The site on this target, a cyanobacterial EthD family reductase, posed a mixed chemical problem. Its helices and strands present hydrophobic side chains alongside lysines, an arginine and a glutamate, so a binder has to cover nonpolar surface while leaving the nearby charges solvated or paired.

Target sequence: MTVSFFAIYKVPADKAVFDAHYFGTHRQLAQAIPGLLDYRINRVVASQMGESDLHMIVELVFESHSALKAAMASPQAKVAAQDVLKFGGEVVRFYVTEPASGPVI

Starting binder, a 72-residue minibinder: SKKEEEEKMEGILIDILFDLTLEPDLTNAELDAIEKFLLRNQKKFPDSPQIQHIIKTLLRFIAEIEEARANQ

Folding the sequences together gives this model.
């Protein structure tokens, strides 16, 4: 029912500079996006390979695909996207997800 | 004005970003047209760091989509 927009960041050249901008500036821009039900910021702290190639996994939750599409058309989402491409464009990838369904066992 | 042209271009580039993310059914011909548009505008705005950064990211996304399709 809900859908999520993920921003997944590989390890940037300077983690401290990345984090300072993300938490000092970008978080406020992303929080302003209309229709946002939840905003989850996860720092990658461990991986089975030891060193992770990922730094941060961010999830923006919306009530539907229509709500996500409307949110991404907003001026607020455009401001947030411009900002993320400036500080993280070299390392970011975007995904849209929905809850997986399967047979009841 | 040059500033107005840059602001308009940035808006178009962000719309392309969301199309690449939200529209998985873009055809190879549509991706090729977007790539050509990006390369033309990369040359047209050489002194705009914001436009250059956005275009570089979008070209990378297109290359990744095309690579993923070629490996199917």
């Amino acid at each position: 029912m809900t859908v999520s927009f993920f921003a997944i960041y590989k390890v940037p050249a300077d983690k401290a500079v990345f984090d300072a901008h993300y938490f000092g500036t970008h978080r406020q821009l992303a929080q302003a996006i209309p229709g946002l039900l939840d905003y989850r910021i996860n720092r990658v702290v461990a991986s089975q390979m030891g060193e992770s190639d990922l730094h941060m996994i961010v999830e923006l939750v919306f009530e539907s695909h229509s709500a996500l599409k409307a949110a991404m058309a907003s001026p607020q989402a455009k401001v947030a996207a411009q900002d993320v491409l400036k500080f993280g464009g070299e390392v970011v990838r975007f995904y849209v997800t929905e809850p997986a369904s399967g047979p009841v066992i | 004005s040059k500033k107005e042209e840059e602001e308009k271009m940035e808006g178009i580039l962000i719309d392309i970003l969301f199309d690449l993310t939200l529209e998985p059914d873009l055809t190879n011909a549509e991706l090729d047209a977007i790539e050509k548009f990006l390369l033309r505008n990369q040359k047209k705005f050489p002194d705009s760091p914001q436009i250059q950064h956005i275009i570089k990211t979008l070209l990378r996304f297109i290359a990744e989509i095309e690579e993923a399709r070629a490996n199917q």

All structures and binding outcomes described here were computational predictions, and none was measured.

In the starting model, binder helix 1 laid I14, L17, F18, T21 and L22 against the target, while helix 3 contributed I54, T57, R60 and F61. Binder D15, E23 and E64 formed salt bridges with target K78, K69 and R93, respectively. Each round mutated the best design so far, called the template.

## Round 1: I14L/I54L

With I14L/I54L, predicted binding went down. Both leucines kept the partners of the isoleucines they replaced: target K78, A81 and Q82 for position 14, and L85 for position 54. Binder T57, however, lost contact with target G89. Altered branching may have disturbed the fit, though neither mutation was isolated. The starting design remained the template.

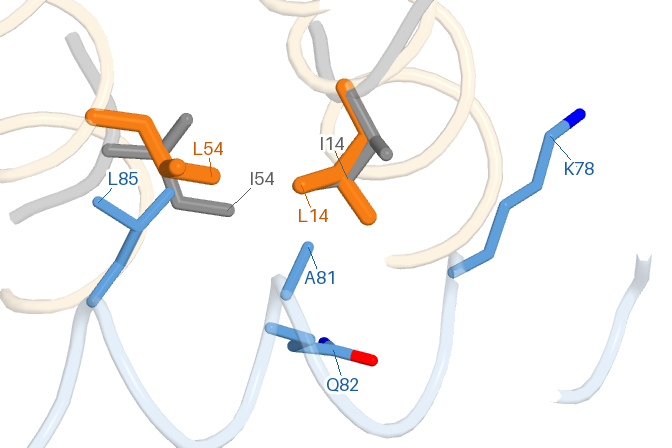
I14L/I54L beside target K78, A81, Q82 and L85, with old side chains in gray, new ones in orange and target residues in blue. The close-ups each come from a single predicted structure, whose polar contacts are dashed; the text goes by what most predictions agree on, which may be fewer bonds.

## Round 2: T57Q

The binder with T57Q was a weaker predicted hit than the template and was set aside. Threonine had rested on target G89, which the longer glutamine only grazed. Binder H53 gained contacts with target G89 and E90, but binder R60 lost its hydrogen bond to the G89 backbone. Helix 1 also lost packing on target L85 and A77, suggesting a wider shift.

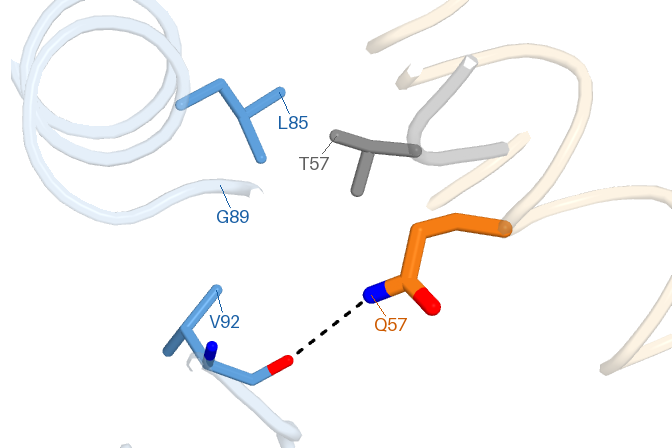
T57Q with target L85, G89 and V92.

## Round 3: L17A/L22F

On introducing L17A/L22F, modelled binding deteriorated, and the template was retained. Binder F22 added target F5 and V96 to the L68 and M72 contacts of leucine. Binder A17, in contrast, lost target F94 and scarcely reached L85. Extra bulk at the end of helix 1 apparently could not make up for thinner packing at position 17.

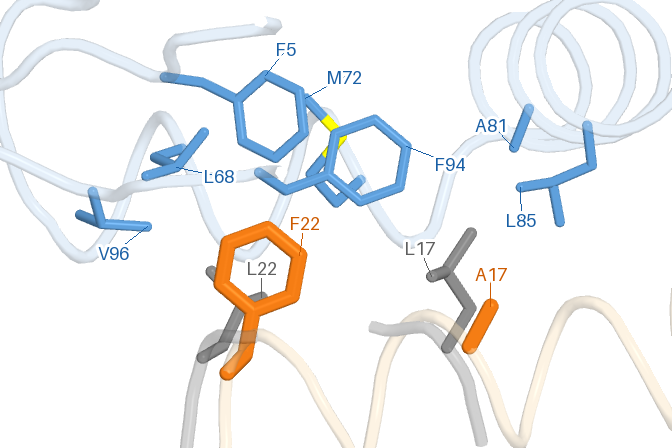
L17A/L22F among target F5, L68, M72, L85, F94 and V96.

## Round 4: T21M

The T21M variant brought neither gain nor loss in predicted binding and was not kept. Methionine met the same target strand residues as threonine, F5 and F94, so its added length found no new partner. Binder Q50 acquired a hydrogen bond to the backbone of target Q82, without evident net benefit.

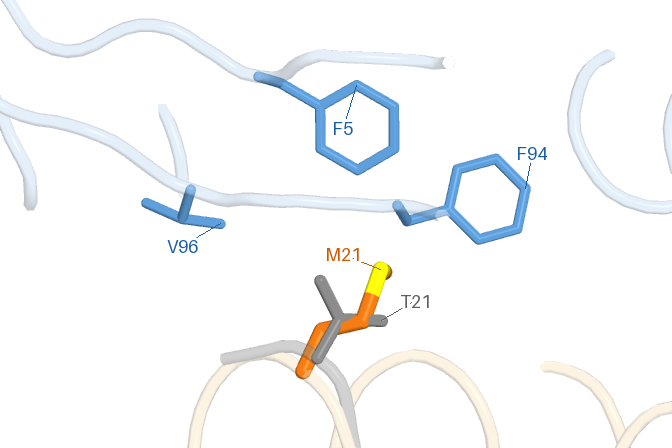
T21M near target F5, F94 and V96.

## Round 5: L17F/T21V

The L17F/T21V variant was predicted to bind the target better and became the template. Binder F17 retained target L85 and F94 and also reached A81, while V21 presented a methyl in place of threonine's hydroxyl to target F5 and F94. Nearby, binder F18 gained target K78, and binder L22 gained target F5. Helix 1 seemed to fit more snugly, although the credit could not be divided between the mutations.

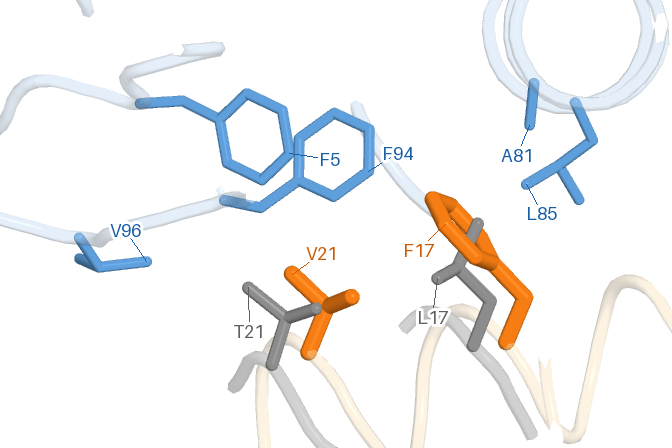
L17F/T21V with target F5, A81, L85 and F94.

## Round 6: T57V/F61Y

When T57V/F61Y was made in helix 3, computed binding went up, and both mutations were carried forward. Binder Y61 exchanged packing on target F94 for R93 and hydrogen-bonded to the V92 backbone, plausibly a good use of its added hydroxyl. Binder V57 kept target G89 but gave up L85, and binder R60 lost its bond to the G89 backbone. The gain belonged to the pair.

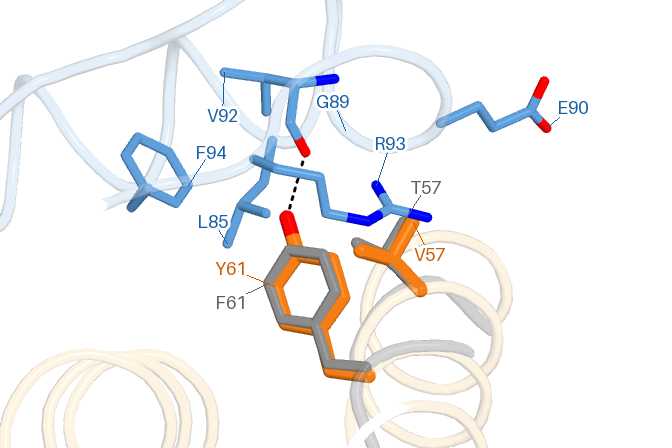
T57V/F61Y beside target L85, G89, V92, R93 and F94.

## Round 7: F17Y/R60E

The binder with F17Y/R60E was a far weaker predicted hit and was discarded. Binder Y17 lost target A81, and its neighbours F18, V21 and L22 also shed packing, perhaps because a hydroxyl suited this nonpolar patch poorly. R60E removed a positive charge from beside target R93, but the glutamate found no stable partner.

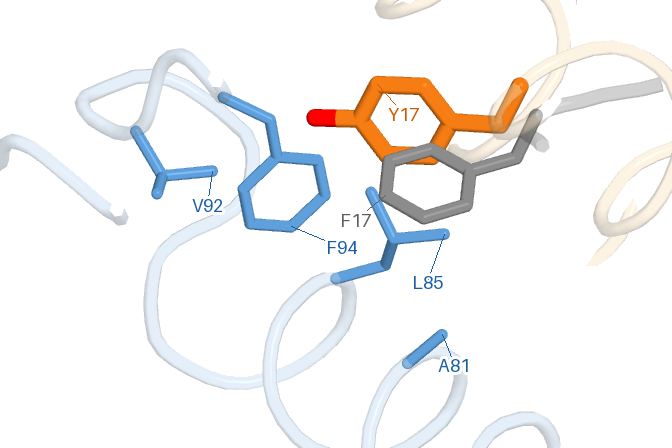
F17Y with target A81, L85, V92 and F94.

## Round 8: E64Q

The E64Q variant was dropped, as it was predicted to bind worse. Binder E64 had formed a salt bridge with target R93, whereas the similarly sized but neutral glutamine hardly met it. Binder Y61 also lost its packing on that arginine. The negative charge probably helped hold helix 3 against the target strand.

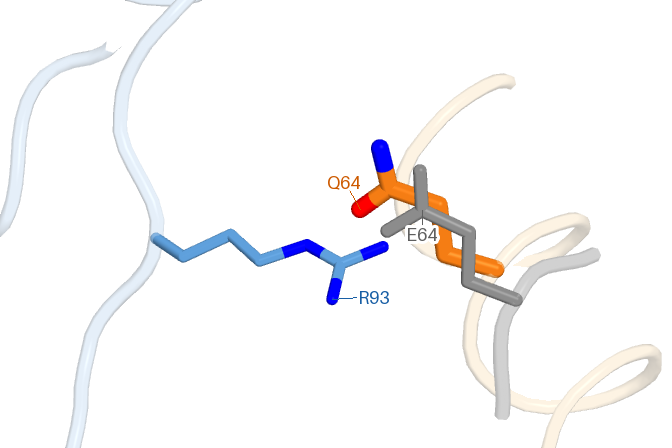
E64Q opposite target R93.

## Round 9: Q50D/Y61F

With Q50D/Y61F, modelled binding held steady, and the template was unchanged. Binder D50 added a salt bridge to the existing contact with target K86. Binder F61 lay against target L85 and F94, giving up tyrosine's R93 contact and V92 hydrogen bond. A gain and a loss may have cancelled, or both mutations may have been neutral.

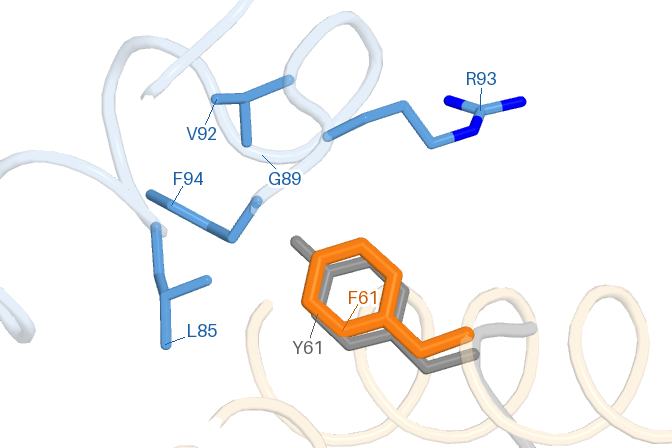
Y61F near target L85, V92, R93 and F94.

## Round 10: F17H/E23L

The F17H/E23L variant was expected to bind far worse and was not adopted. The smaller, more polar H17 missed target A81, while L23, in the loop after helix 1, could not maintain the salt bridge to target K69. Binder F18 and Y61 also lost packing, although R60 regained its bond to the target G89 backbone. Either mutation could have been responsible.

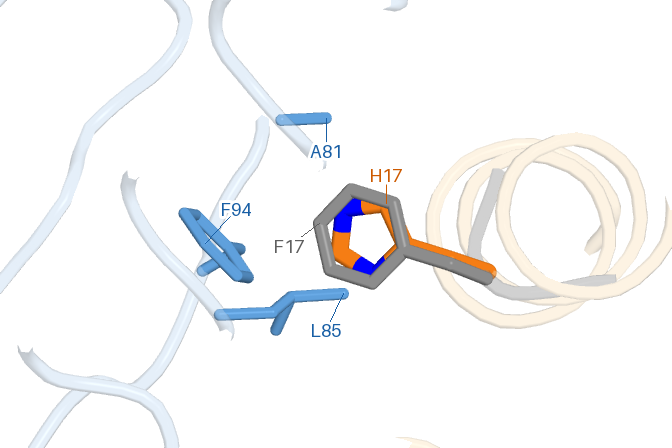
F17H beside target A81, L85 and F94.

## Round 11: F17L/E23L

When F17L/E23L was made, predicted binding fell sharply, so the template stood. Binder L17 touched only target F94, where phenylalanine had also covered A81 and L85, and the bridge to target K69 was again absent. Binder F18 lost target K78, and binder L22 lost target F5. Keeping position 17 nonpolar was evidently insufficient in this combination.

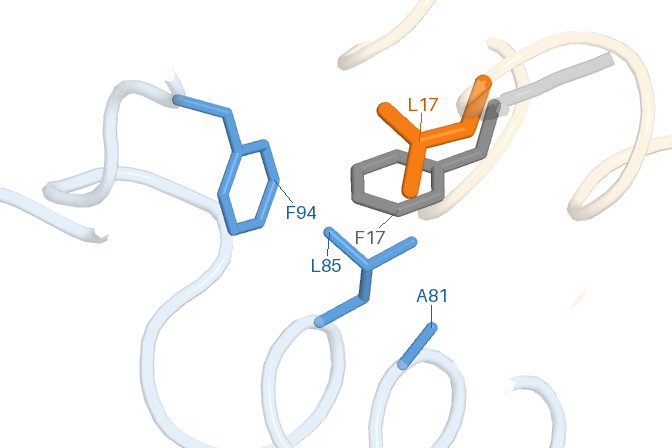
F17L with target A81, L85 and F94.

## Round 12: E10N/R60K

The binder with E10N/R60K was a predicted hit comparable to the template and did not replace it. Binder position 10 only brushed target Q82 with either side chain, and K60, like arginine, left a positive charge near target R93. The interface chemistry was essentially unaltered.

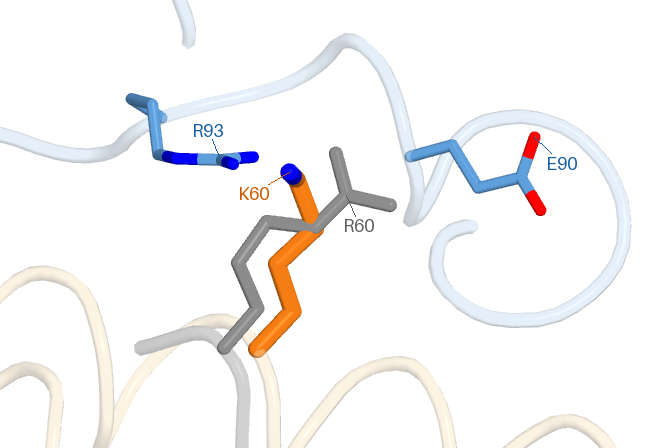
R60K near target E90 and R93.

## Round 13: I14P/E23D

After I14P/E23D, computed binding deteriorated, and the pair was rejected. Binder P14 lost target A81, and proline, lacking a backbone NH, may have distorted helix 1. D23 kept the charge but seemed too short to hold target K69. Binder F18, V21 and Y61 all lost packing, while E10 and I54 gained contacts with target Q82 and K86, respectively.

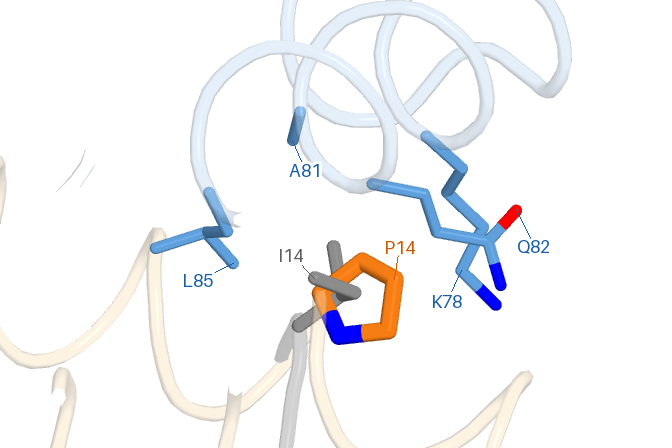
I14P among target K78, A81, Q82 and L85.

## Round 14: F17H

The F17H variant was dropped, with far worse predicted binding. Histidine again kept target L85 and F94 but lost A81, and binder F18 and Y61 parted from target K78 and R93, respectively. Because binder E23 was intact here, F17H alone sufficed for a large loss, probably because imidazole is too small and polar for this patch.

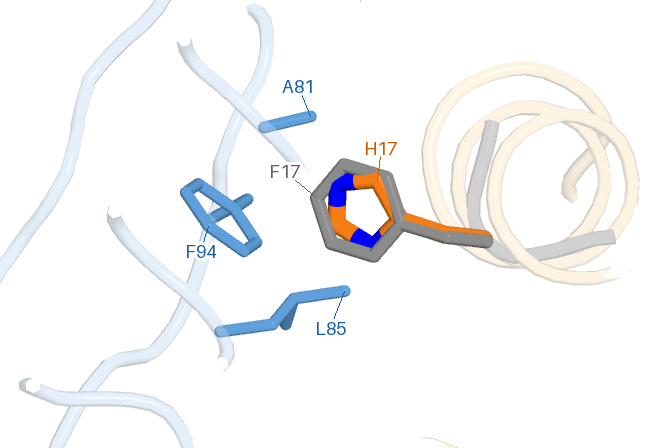
F17H near target A81, L85 and F94.

## Round 15: Q50D

The Q50D variant was predicted to bind better and became the template. Aspartate preserved glutamine's packing on target K86 and added a salt bridge. The same lysine also paired with binder E10 and lay against binder I54, so both its charge and its aliphatic stem were likely accommodated. This suggested that Y61F had offset the benefit in round 9.

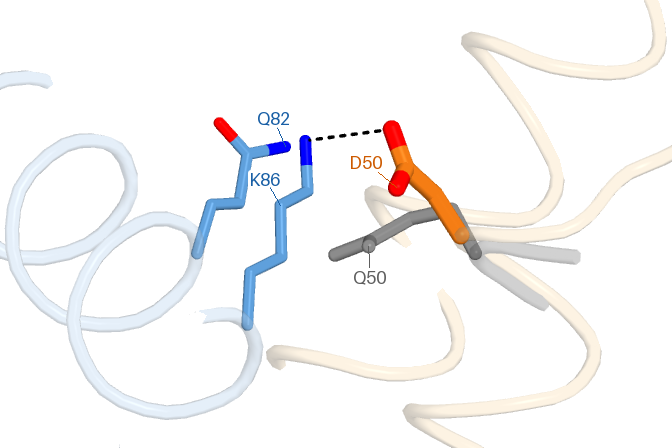
Q50D with target Q82 and K86.

## Round 16: I14V/E64D

With I14V/E64D, predicted binding stayed put, as did the template. The smaller binder V14 lost target A81, while D64 still bridged to target R93. Binder E10 gained a hydrogen bond to target Q82, and binder Y61 lost target L85 and its V92 bond. Taken with E64Q, the result implied that charge mattered more than length at position 64.

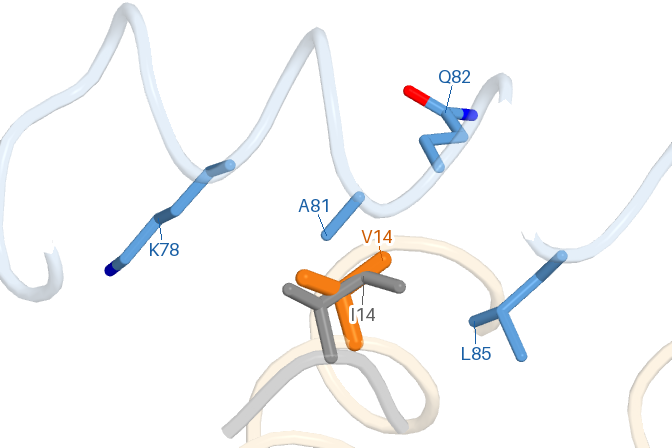
I14V beside target K78, A81, Q82 and L85.

## Round 17: I14Y/F17I

The binder with I14Y/F17I was a much weaker hit in the model and was set aside. Binder Y14 hydrogen-bonded to the backbones of target M72 and K78 and traded Q82 for A77, while binder I17 fell short of target A81. Binder F18 lost target A77, and V21 and L22 both lost target F5. Relocating the aromatic bulk may have unseated helix 1.

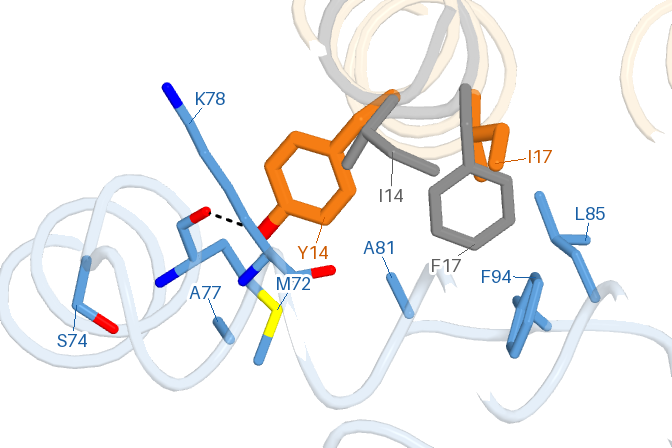
I14Y/F17I among target M72, A77, K78, A81, L85 and F94.

## Round 18: L22I/Y61K

With L22I/Y61K, predicted binding deteriorated greatly, and the template was kept. Binder I22 retained target F5 and M72 and added K69. Binder K61 bonded to the backbone of target F94 but forfeited tyrosine's packing on L85 and R93 and its bonds to G89 and V92. Binder I54 also lost target K86. Replacing the ring with a positive charge near an arginine was the likelier cause, though it was not tested alone.

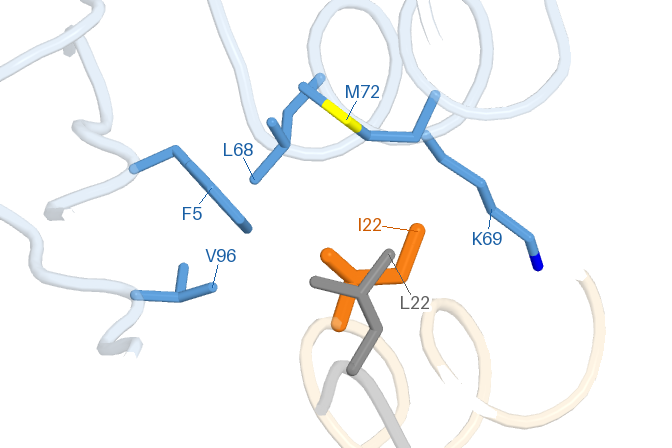
L22I with target F5, L68, K69, M72 and V96.

## The resulting interface

The best design came from round 15 and carried L17F/T21V/Q50D/T57V/F61Y. It was predicted to bind far better than the starting binder, with a confidently modelled interface.

Final sequence: SKKEEEEKMEGILIDIFFDLVLEPDLTNAELDAIEKFLLRNQKKFPDSPDIQHIIKVLLRYIAEIEEARANQ

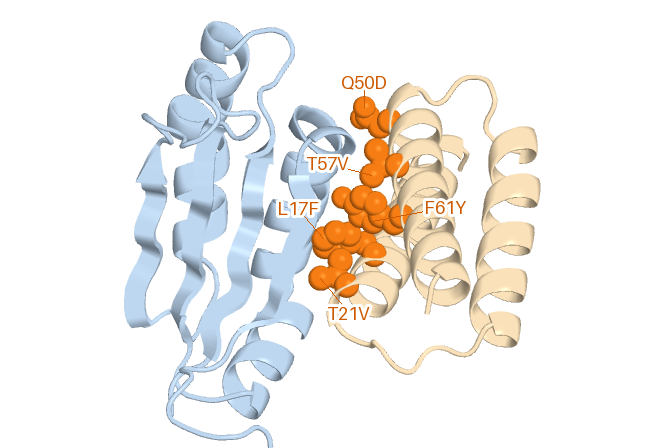
The final complex, with the target in pale blue, the binder in pale orange and side chains that differ from the start as orange spheres.

The predictions favored a hydrophobic face on binder helix 1, centred on a phenylalanine at position 17 that spanned target A81, L85 and F94. Aliphatic residues at binder positions 14, 21 and 22, together with F18, completed that face. On helix 3, they favored I54 and V57 alongside a tyrosine at 61, which could both pack and hydrogen-bond to the target backbone. Acidic binder residues met the surrounding positive charges, with the clearest support for position 50 opposite target K86 and position 64 opposite target R93. Binder E10, D15 and E23 also formed salt bridges, but their contributions were never isolated.

The predictions argued against replacing F17, since every variant that did so fared far worse, although only histidine was tested alone. They also disfavored glutamine at 57 or 64 and, on the less certain evidence of paired mutations, proline or tyrosine at 14, lysine at 61 and loss of the glutamate at 23.